# Tuning a minibinder against a Corynebacterium regulator

The starting design is a helical minibinder of 70 residues. Its target is a putative bacterial sensory transduction regulator from Corynebacterium, possibly just one domain of it.

Target: MSTEFPLVTPERLTHILAGYGVVPEIDGDYLAAELDGLFLLMQIQAPQVMRMAVIRENVPIAAERFPELEAWSGFSNRMSMFGKTVVGSDADSGVFVRRDCAFPIRNGASDEQLQEWIDAGFESAFELFDALRFDLNLP

Starting binder: MNISDEEFEKMVEELLRVLRMMEKAKGEPSDPLMAFFLSFLFPDLDDEEQAAVLEEVRKIRKEEKKKKKK

In silico complex, binder last:
């Protein structure tokens, strides 16, 4: 196996997240954090992939509109070139949206690649949440 | 086809790890998101497998909360 760049590690991810003002909880190859009321979960699935999920709780949509949100997420996923959207609901806790991304790490990653990947993951989530608010006419 | 007892225990343990990590990160219980975390961790589970793992994790989390209230 030929590796062009250093291995992806929780320490390297923590350094990049610090630039976002985020200090993650770490357990093995999992990292978890909160950023501006959103939740971040990262997983290093060695050796092949790093996964990143950004989760929004308490989406301000009435529970009876959940089928509309599901349809919207299906459309979003069919049109998306990057990432996957998952939606859910709970009768007591409300509506949730999650944006998933995965990045190839088999050959390691440079610091610039990691930065770009994490930036893209957050940007994908923020753009999704803005589009959701606009398309579903939410506050 | 069937999940072994060892695989089931591992899935329960992994979901508990993630729930506890998110609870620390959030400062509040993350239990409403457990199905999201499970589908993220083990996306290939069928509905019966998912329900079984979630039920076991709910039981464990419920017992943990009883202990904390004391």
């Amino acid at each position: 196996m030929s590796t062009e760049f250093p291995l992806v590690t929780p320490e390297r991810l923590t350094h990049i997240l610090a630039g976002y003002g985020v200090v993650p909880e770490i357990d093995g190859d999992y990292l978890a954090a909160e950023l501006d009321g959103l939740f971040l979960l990262m997983q290093i699935q060695a050796p092949q992939v790093m996964r990143m999920a950004v989760i929004r709780e308490n989406v301000p949509i009435a529970a009876e509109r959940f089928p509309e949100l599901e349809a919207w997420s299906g459309f979003s996923n069919r049109m998306s070139m990057f990432g996957k959207t998952v939606v859910g609901s709970d009768a007591d806790s409300g509506v949730f949206v999650r944006r998933d991304c995965a990045f190839p790490i088999r050959n390691g990653a440079s610091d610039e690649q990691l930065q770009e990947w994490i930036d893209a993951g957050f940007e994908s989530a923020f753009e999704l949440f803005d589009a959701l608010r606009f398309d579903l006419n939410l506050p | 086809m069937n999940i072994s007892d060892e695989e089931f225990e591992k899935m329960v343990e992994e979901l508990l790890r993630v729930l506890r990590m998110m609870e620390k990160a959030k400062g509040e219980p993350s239990d409403p998101l457990m199905a999201f975390f499970l589908s993220f961790l083990f996306p290939d589970l069928d509905d019966e497998e998912q329900a079984a793992v979630l039920e076991e994790v709910r039981k464990i989390r419920k017992e943990e909360k009883k202990k904390k209230k004391k």

The binder lies against the target's strands. Its first helix sets Arg17 and Met21 near target Asp27 and Tyr30, while its second presents Phe36, Phe37 and Phe40 to the sheet around target Ile55 and Arg98.

All structures and binding effects here are computed, not measured, and may be mistaken. Each trial swaps binder residues in the template, the best design so far, and is judged against it.

## Trial 1

Lys26 pairs with target Glu57 and touches Phe39; Phe36 covers target Val86 to Gly88 and Phe96 to Arg98. What does p.Lys26Trp + p.Phe36Asn do?

Prediction: Binding is far weaker, with no reliable pose. Losing the salt bridge or putting a polar amide on a greasy patch could be responsible.

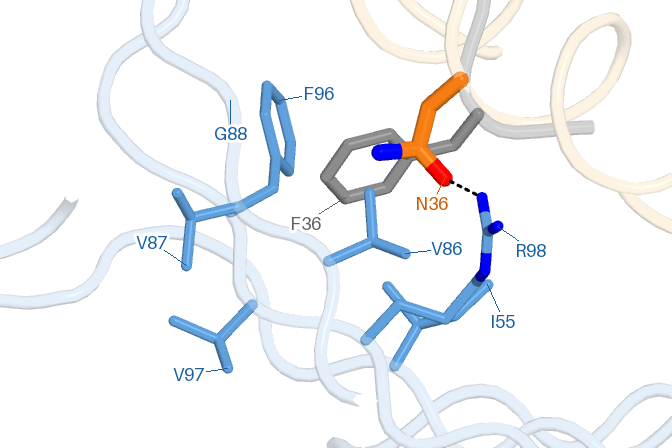
Site of p.Phe36Asn near target Phe96 and Arg98, with the old side chain gray, the new orange and target residues blue. Here and below, any dashes link polar atoms that lie close in one sampled model; the text follows the consensus of the predictions, so the two can differ.

## Trial 2

Arg17 forms a salt bridge with target Asp27, Phe37 contacts target Leu41 and Ile55, and binder Leu41 touches target Tyr30. How does p.Arg17His + p.Phe37Leu + p.Leu41Val fare?

Prediction: It is a poorer predicted binder. His17 hydrogen-bonds to Asp27 without the salt bridge, Leu37 only grazes the sheet, and Val41 still meets Tyr30. The lost charge pair is a plausible cost.

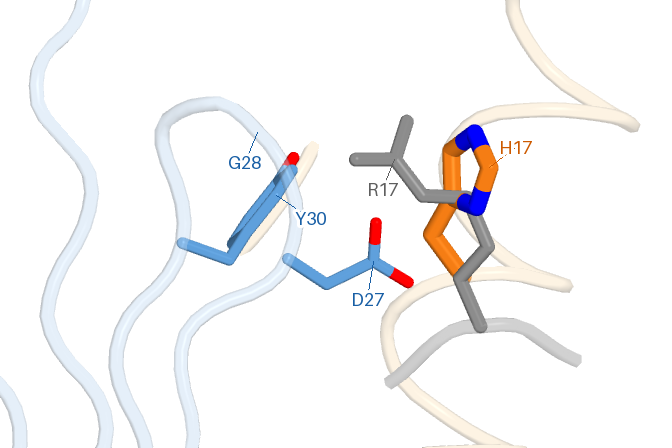
p.Arg17His beside target Asp27 and Tyr30.

## Trial 3

Arg17 holds target Asp27, Met21 lies across target Ile26, Tyr30 and Ala32, and Ser39 hydrogen-bonds to target Arg98. What follows from p.Arg17Met + p.Met21Trp + p.Ser39Glu?

Prediction: Binding falls sharply, and no placement is convincing. Methionine cannot form the salt bridge, and tryptophan may be too bulky here.

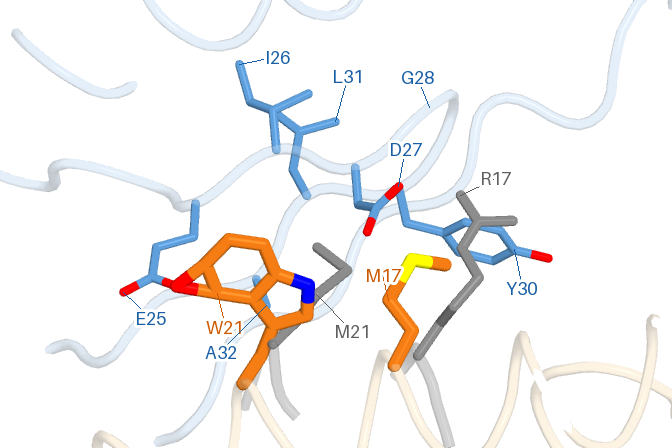
p.Met21Trp and p.Arg17Met near target Asp27, Tyr30 and Ala32.

## Trial 4

Arg17 pairs with target Asp27, and Ala25 rests on target Ala32 and Ala33. Where does p.Arg17His + p.Ala25Val lead?

Prediction: Binding is weaker. Val25 reaches target Glu34, and binder Lys24 and Lys26 gain salt bridges, but His17 again lacks one. Shared with trial 2, histidine is the likelier cause.

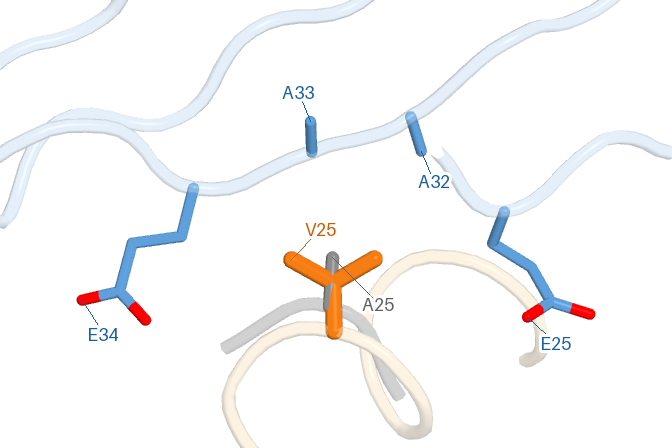
p.Ala25Val beside target Ala32, Ala33 and Glu34.

## Trial 5

Met21 spans target Tyr30 to Ala32, and Met22 touches target Ala32 and Phe39. What about p.Met21Tyr + p.Met22Thr?

Prediction: This is a much poorer predicted binder, without a dependable pose. A rigid ring may fit badly at 21, and threonine tends to disfavor helices.

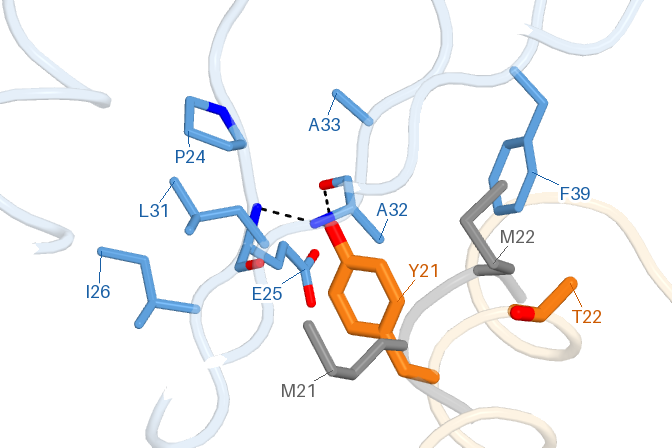
p.Met21Tyr and p.Met22Thr near target Ala32 and Phe39.

## Trial 6

Glu14 hydrogen-bonds to target Tyr30, while Phe40 sits among target Leu41, Arg51, Ala53 and Arg98. How does p.Glu14Asp + p.Phe40Lys compare?

Prediction: Binding is much weaker and the pose uncertain. Lysine would bring positive charge between arginines, and the shorter aspartate may miss Tyr30.

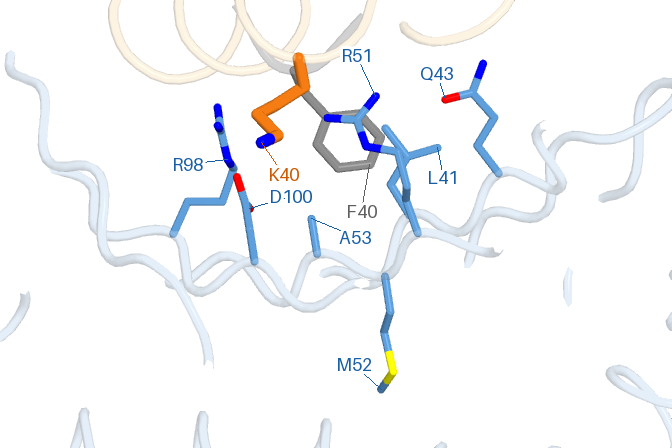
p.Phe40Lys, overlaid on the template's pose, near target Arg51 and Arg98.

## Trial 7

Phe36 covers the target sheet around Val87 and Phe96, and Ser39 hydrogen-bonds to target Arg98. What comes of p.Phe36Ala + p.Ser39Thr?

Prediction: The variant is a better predicted binder and becomes the template. Ala36 touches target Ile55 and Phe96 and keeps its backbone bond to Arg98, while Thr39 retains a hydrogen bond there. A small nonpolar residue may let the helix settle, though either swap could contribute.

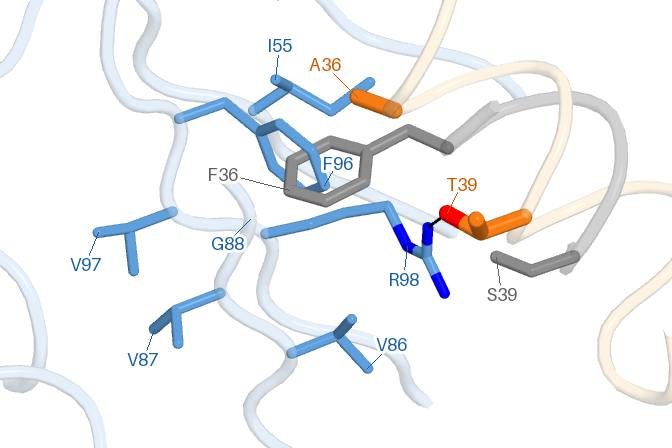
p.Phe36Ala and p.Ser39Thr near target Ile55, Phe96 and Arg98.

## Trial 8

In this template, loop residue Ser30 hydrogen-bonds to target Glu57, and Phe40 lies between target Leu41 and Arg98. What does p.Ser30Lys + p.Phe40His change?

Prediction: Binding drops steeply. Lys30 finds no lasting partner, and His40 loses target Leu41, Asp100 and the backbone bond to Arg51. A smaller, more polar ring probably fills this site poorly.

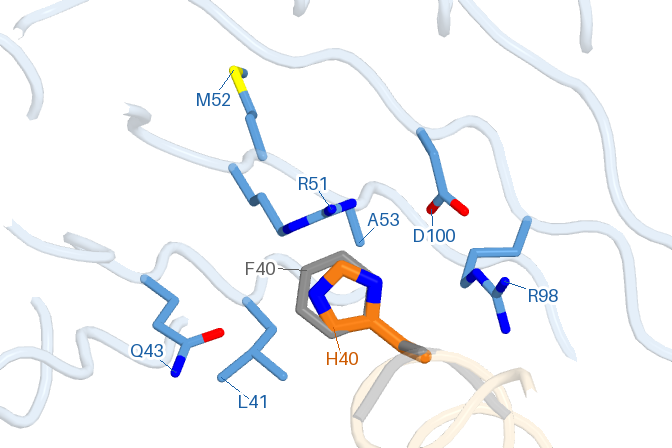
p.Phe40His among target Leu41, Arg51 and Arg98.

## Trial 9

Ala36 touches target Ile55 and Phe96, Thr39 bonds to target Arg98, and Phe40 contacts target Ala53. How does p.Ala36Arg + p.Thr39Ser + p.Phe40Tyr perform?

Prediction: Binding is far weaker, with no trustworthy pose. Serine served in the starting design, so suspicion falls on arginine crowding a nonpolar patch or tyrosine burying its hydroxyl.

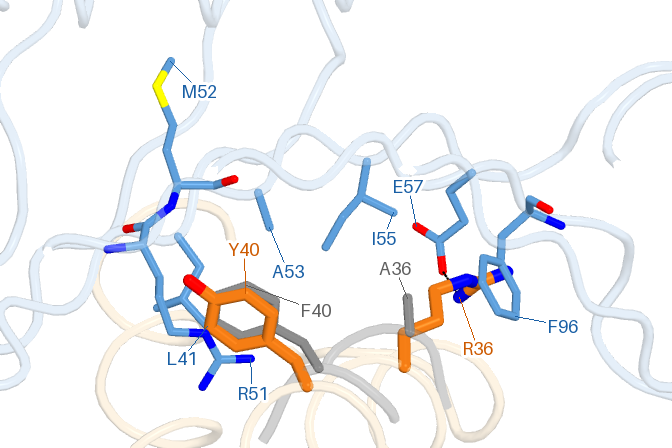
p.Phe40Tyr and p.Ala36Arg near target Ala53, Ile55 and Phe96.

## Trial 10

Met22 touches target Ala32, Ala33 and Phe39; Ala35 meets target Phe96; Phe40 lies by target Arg51 and Arg98. What happens with p.Met22Ala + p.Ala35Pro + p.Phe40Trp?

Prediction: Binding is stronger, and these swaps carry forward. Trp40 extends to target Tyr30, Met42 and Gln43, Pro35 adds target Asp90 and Ser93, and Ala22 keeps only Phe39. Broader packing by the second helix may explain the gain, but no swap is isolated.

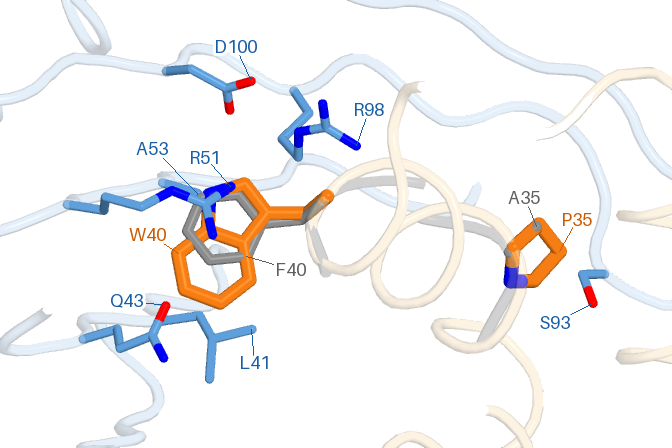
p.Phe40Trp and p.Ala35Pro near target Gln43, Arg51 and Ser93.

## Trial 11

Met21 lies along the target strands from Glu25 to Ala32. On the third helix, Arg58 pairs with target Asp90 and Asp92 and hydrogen-bonds to Ser93. What does p.Met21Leu + p.Arg58Lys do?

Prediction: Binding is about the same, so the template stays. Leu21 adds target Ile26; Lys58 keeps the salt bridges but loses Ser93. Both largely preserve the original chemistry.

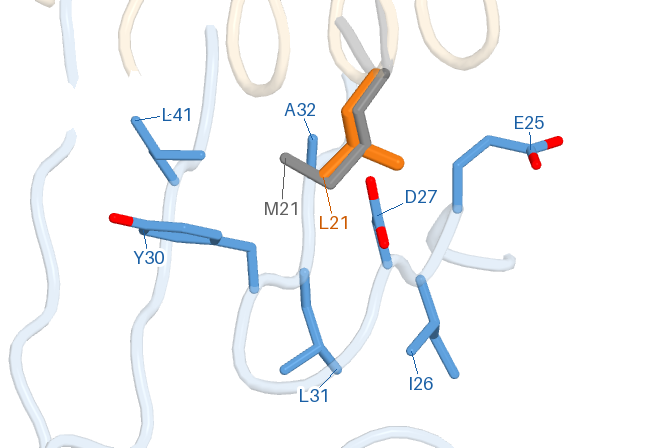
p.Met21Leu beside target Ile26, Tyr30 and Ala32.

## Trial 12

Met21 contacts target Tyr30 and its neighbors, while Lys26 touches target Phe39 and pairs with Glu57. How about p.Met21Leu + p.Lys26Leu?

Prediction: Binding hardly shifts, and neither swap is kept. Leu21 again reaches Ile26, and Leu26 trades the salt bridge for contact with target Glu34, suggesting that this charge pair is dispensable.

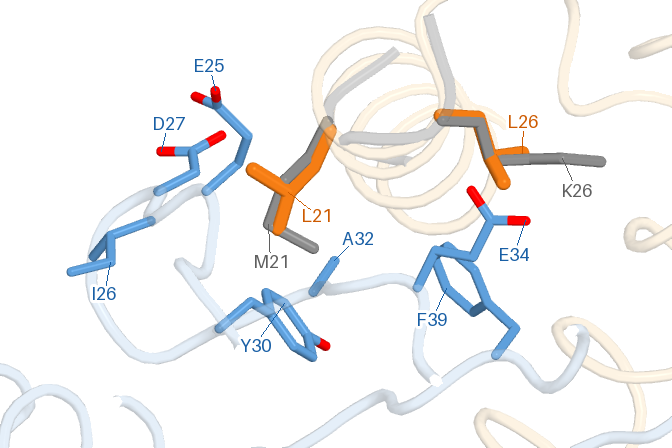
p.Met21Leu and p.Lys26Leu near target Ile26, Glu34 and Phe39.

## Trial 13

Met21 rests on target Tyr30 and Ala32, Ala22 on target Phe39, and Arg58 by target Asp90 and Asp92. What results from p.Met21Arg + p.Ala22Glu + p.Arg58Lys?

Prediction: It is a far poorer predicted binder, with no settled pose. Lys58 was tolerated in trial 11, which points to the cost of burying charges at 21 or 22.

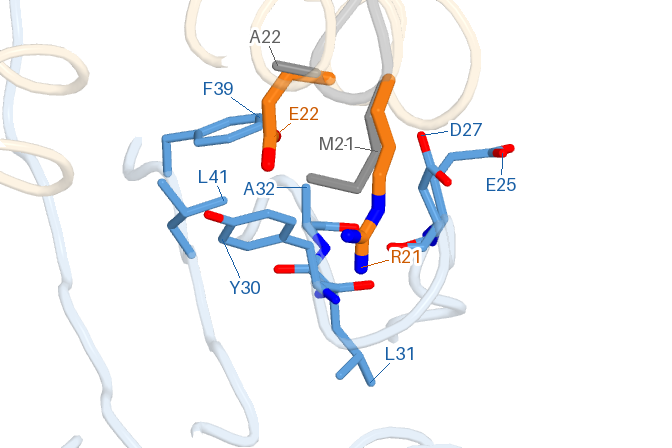
p.Met21Arg and p.Ala22Glu, overlaid on the template's pose, near target Tyr30 and Phe39.

## Trial 14

Met21 and Lys24 touch target Glu25, Lys26 pairs with target Glu57, and Phe37 contacts target Phe39, Leu41 and Ile55. How does p.Met21Leu + p.Lys24Arg + p.Lys26Leu + p.Phe37Ile fare?

Prediction: Binding strengthens, giving a new template. Arg24 forms a salt bridge with Glu25, Ile37 keeps only Leu41, and binder Asp31 gains a backbone bond to target Ser93. The leucines repeat their contacts from trial 12, where they changed little, so Arg24, Ile37 or the combination probably matters.

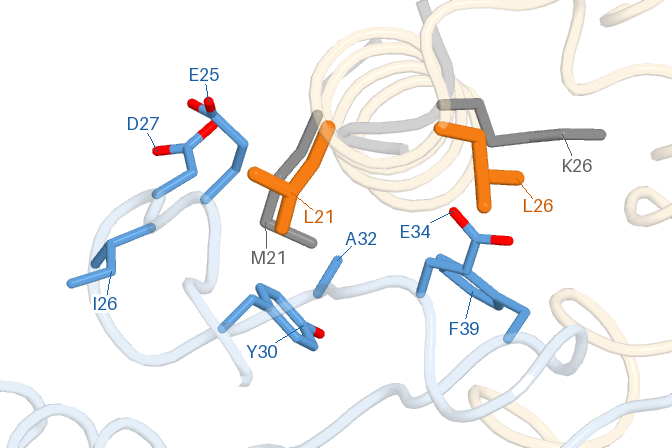
p.Met21Leu and p.Lys26Leu near target Glu25, Tyr30 and Phe39.

## Trial 15

Glu28 sits near the like-charged target Glu57, Arg58 pairs with target Asp90 and Asp92, and Lys65 has no regular partner. What follows from p.Glu28Arg + p.Arg58Lys + p.Lys65Arg?

Prediction: Binding is essentially unchanged, and the template stands. Arg28 pairs with Glu57, Lys58 keeps its salt bridges but loses target Ser93, and Arg65 stays free. The contacts leave unclear why relieving the repulsion brings no gain.

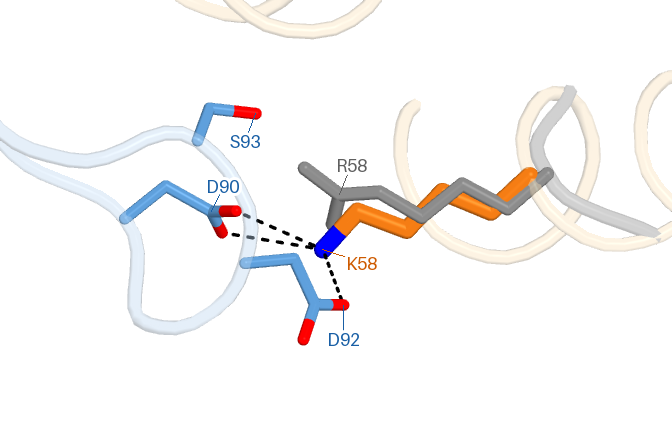
p.Arg58Lys beside target Asp90, Asp92 and Ser93.

## Trial 16

Leu21 lies on target Tyr30, Ala22 on target Phe39, Arg24 against target Glu25, and Ala36 on target Ile55 and Phe96. Where does p.Leu21Phe + p.Ala22Ile + p.Arg24Gly + p.Ala36Ile lead?

Prediction: Binding is much weaker. Phe21 keeps the same partners and both isoleucines touch more, but Gly24 loses Glu25 and binder Val18 leaves target Leu41. Crowding, the lost salt bridge or a helix loosened by glycine could each contribute.

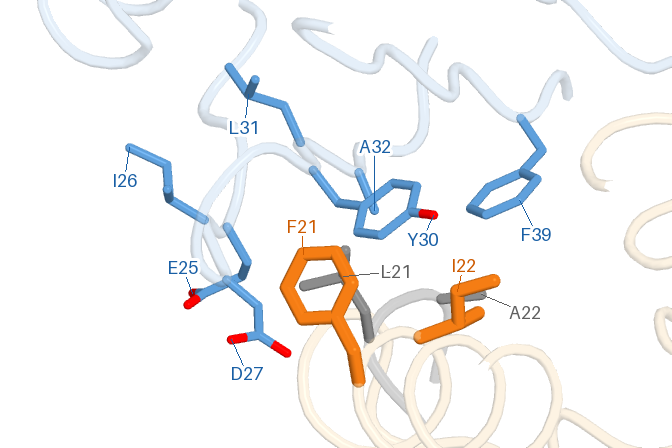
p.Leu21Phe and p.Ala22Ile near target Tyr30, Ala32 and Phe39.

## Trial 17

Asp5 and Leu16, on the first helix, make no sustained contact with the target. What does p.Asp5Gln + p.Leu16Ala do?

Prediction: Binding stays level, and the template remains. Neither new residue engages the target, which likely explains the result.

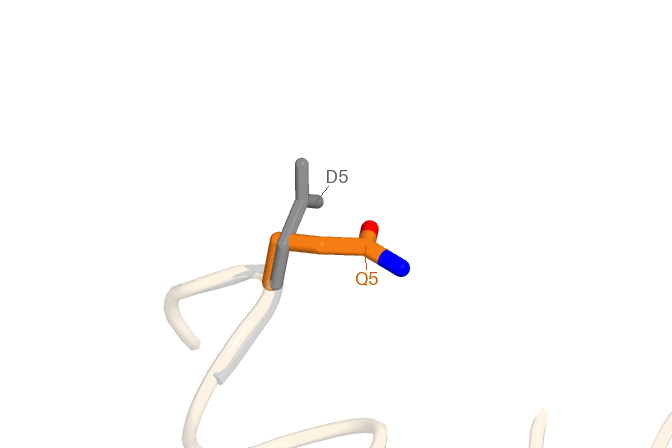
p.Asp5Gln, with no target residue close enough to draw.

## What this target wants

The best design comes from trial 14 and includes the swaps of trials 7 and 10. It is a far better predicted binder than the start, with a confidently modelled interface.

Final binder: MNISDEEFEKMVEELLRVLRLAERALGEPSDPLMPAILTWLFPDLDDEEQAAVLEEVRKIRKEEKKKKKK

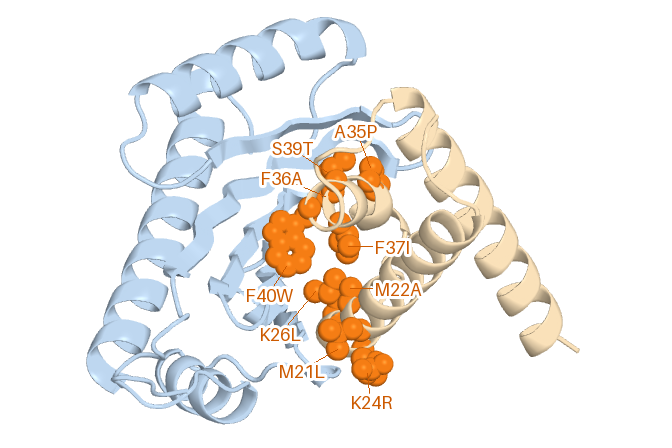
The final complex, with the target pale blue, the binder pale orange and side chains that differ from the start as orange spheres.

On the binder's second helix, the predictions favor a large, mostly nonpolar ring at 40, ideally tryptophan, between target Leu41, Arg51 and Arg98. Alanine at 36 and a hydroxyl at 39 hold target Arg98 through hydrogen bonds, with Pro35 and Ile37 packing alongside.

On the first helix, they favor leucine or methionine at 21 against target Tyr30 and Ala32, with alanine at 22. Around this core, positive charges meet target acids: Arg17 with Asp27, Arg24 with Glu25, and arginine or lysine at 58 with Asp90 and Asp92.

The predictions argue against aromatic rings at 21, charges at 21, 22 or 36, lysine, histidine or tyrosine at 40, and replacing Arg17. Every swap came with others, so these preferences are inferences from combinations.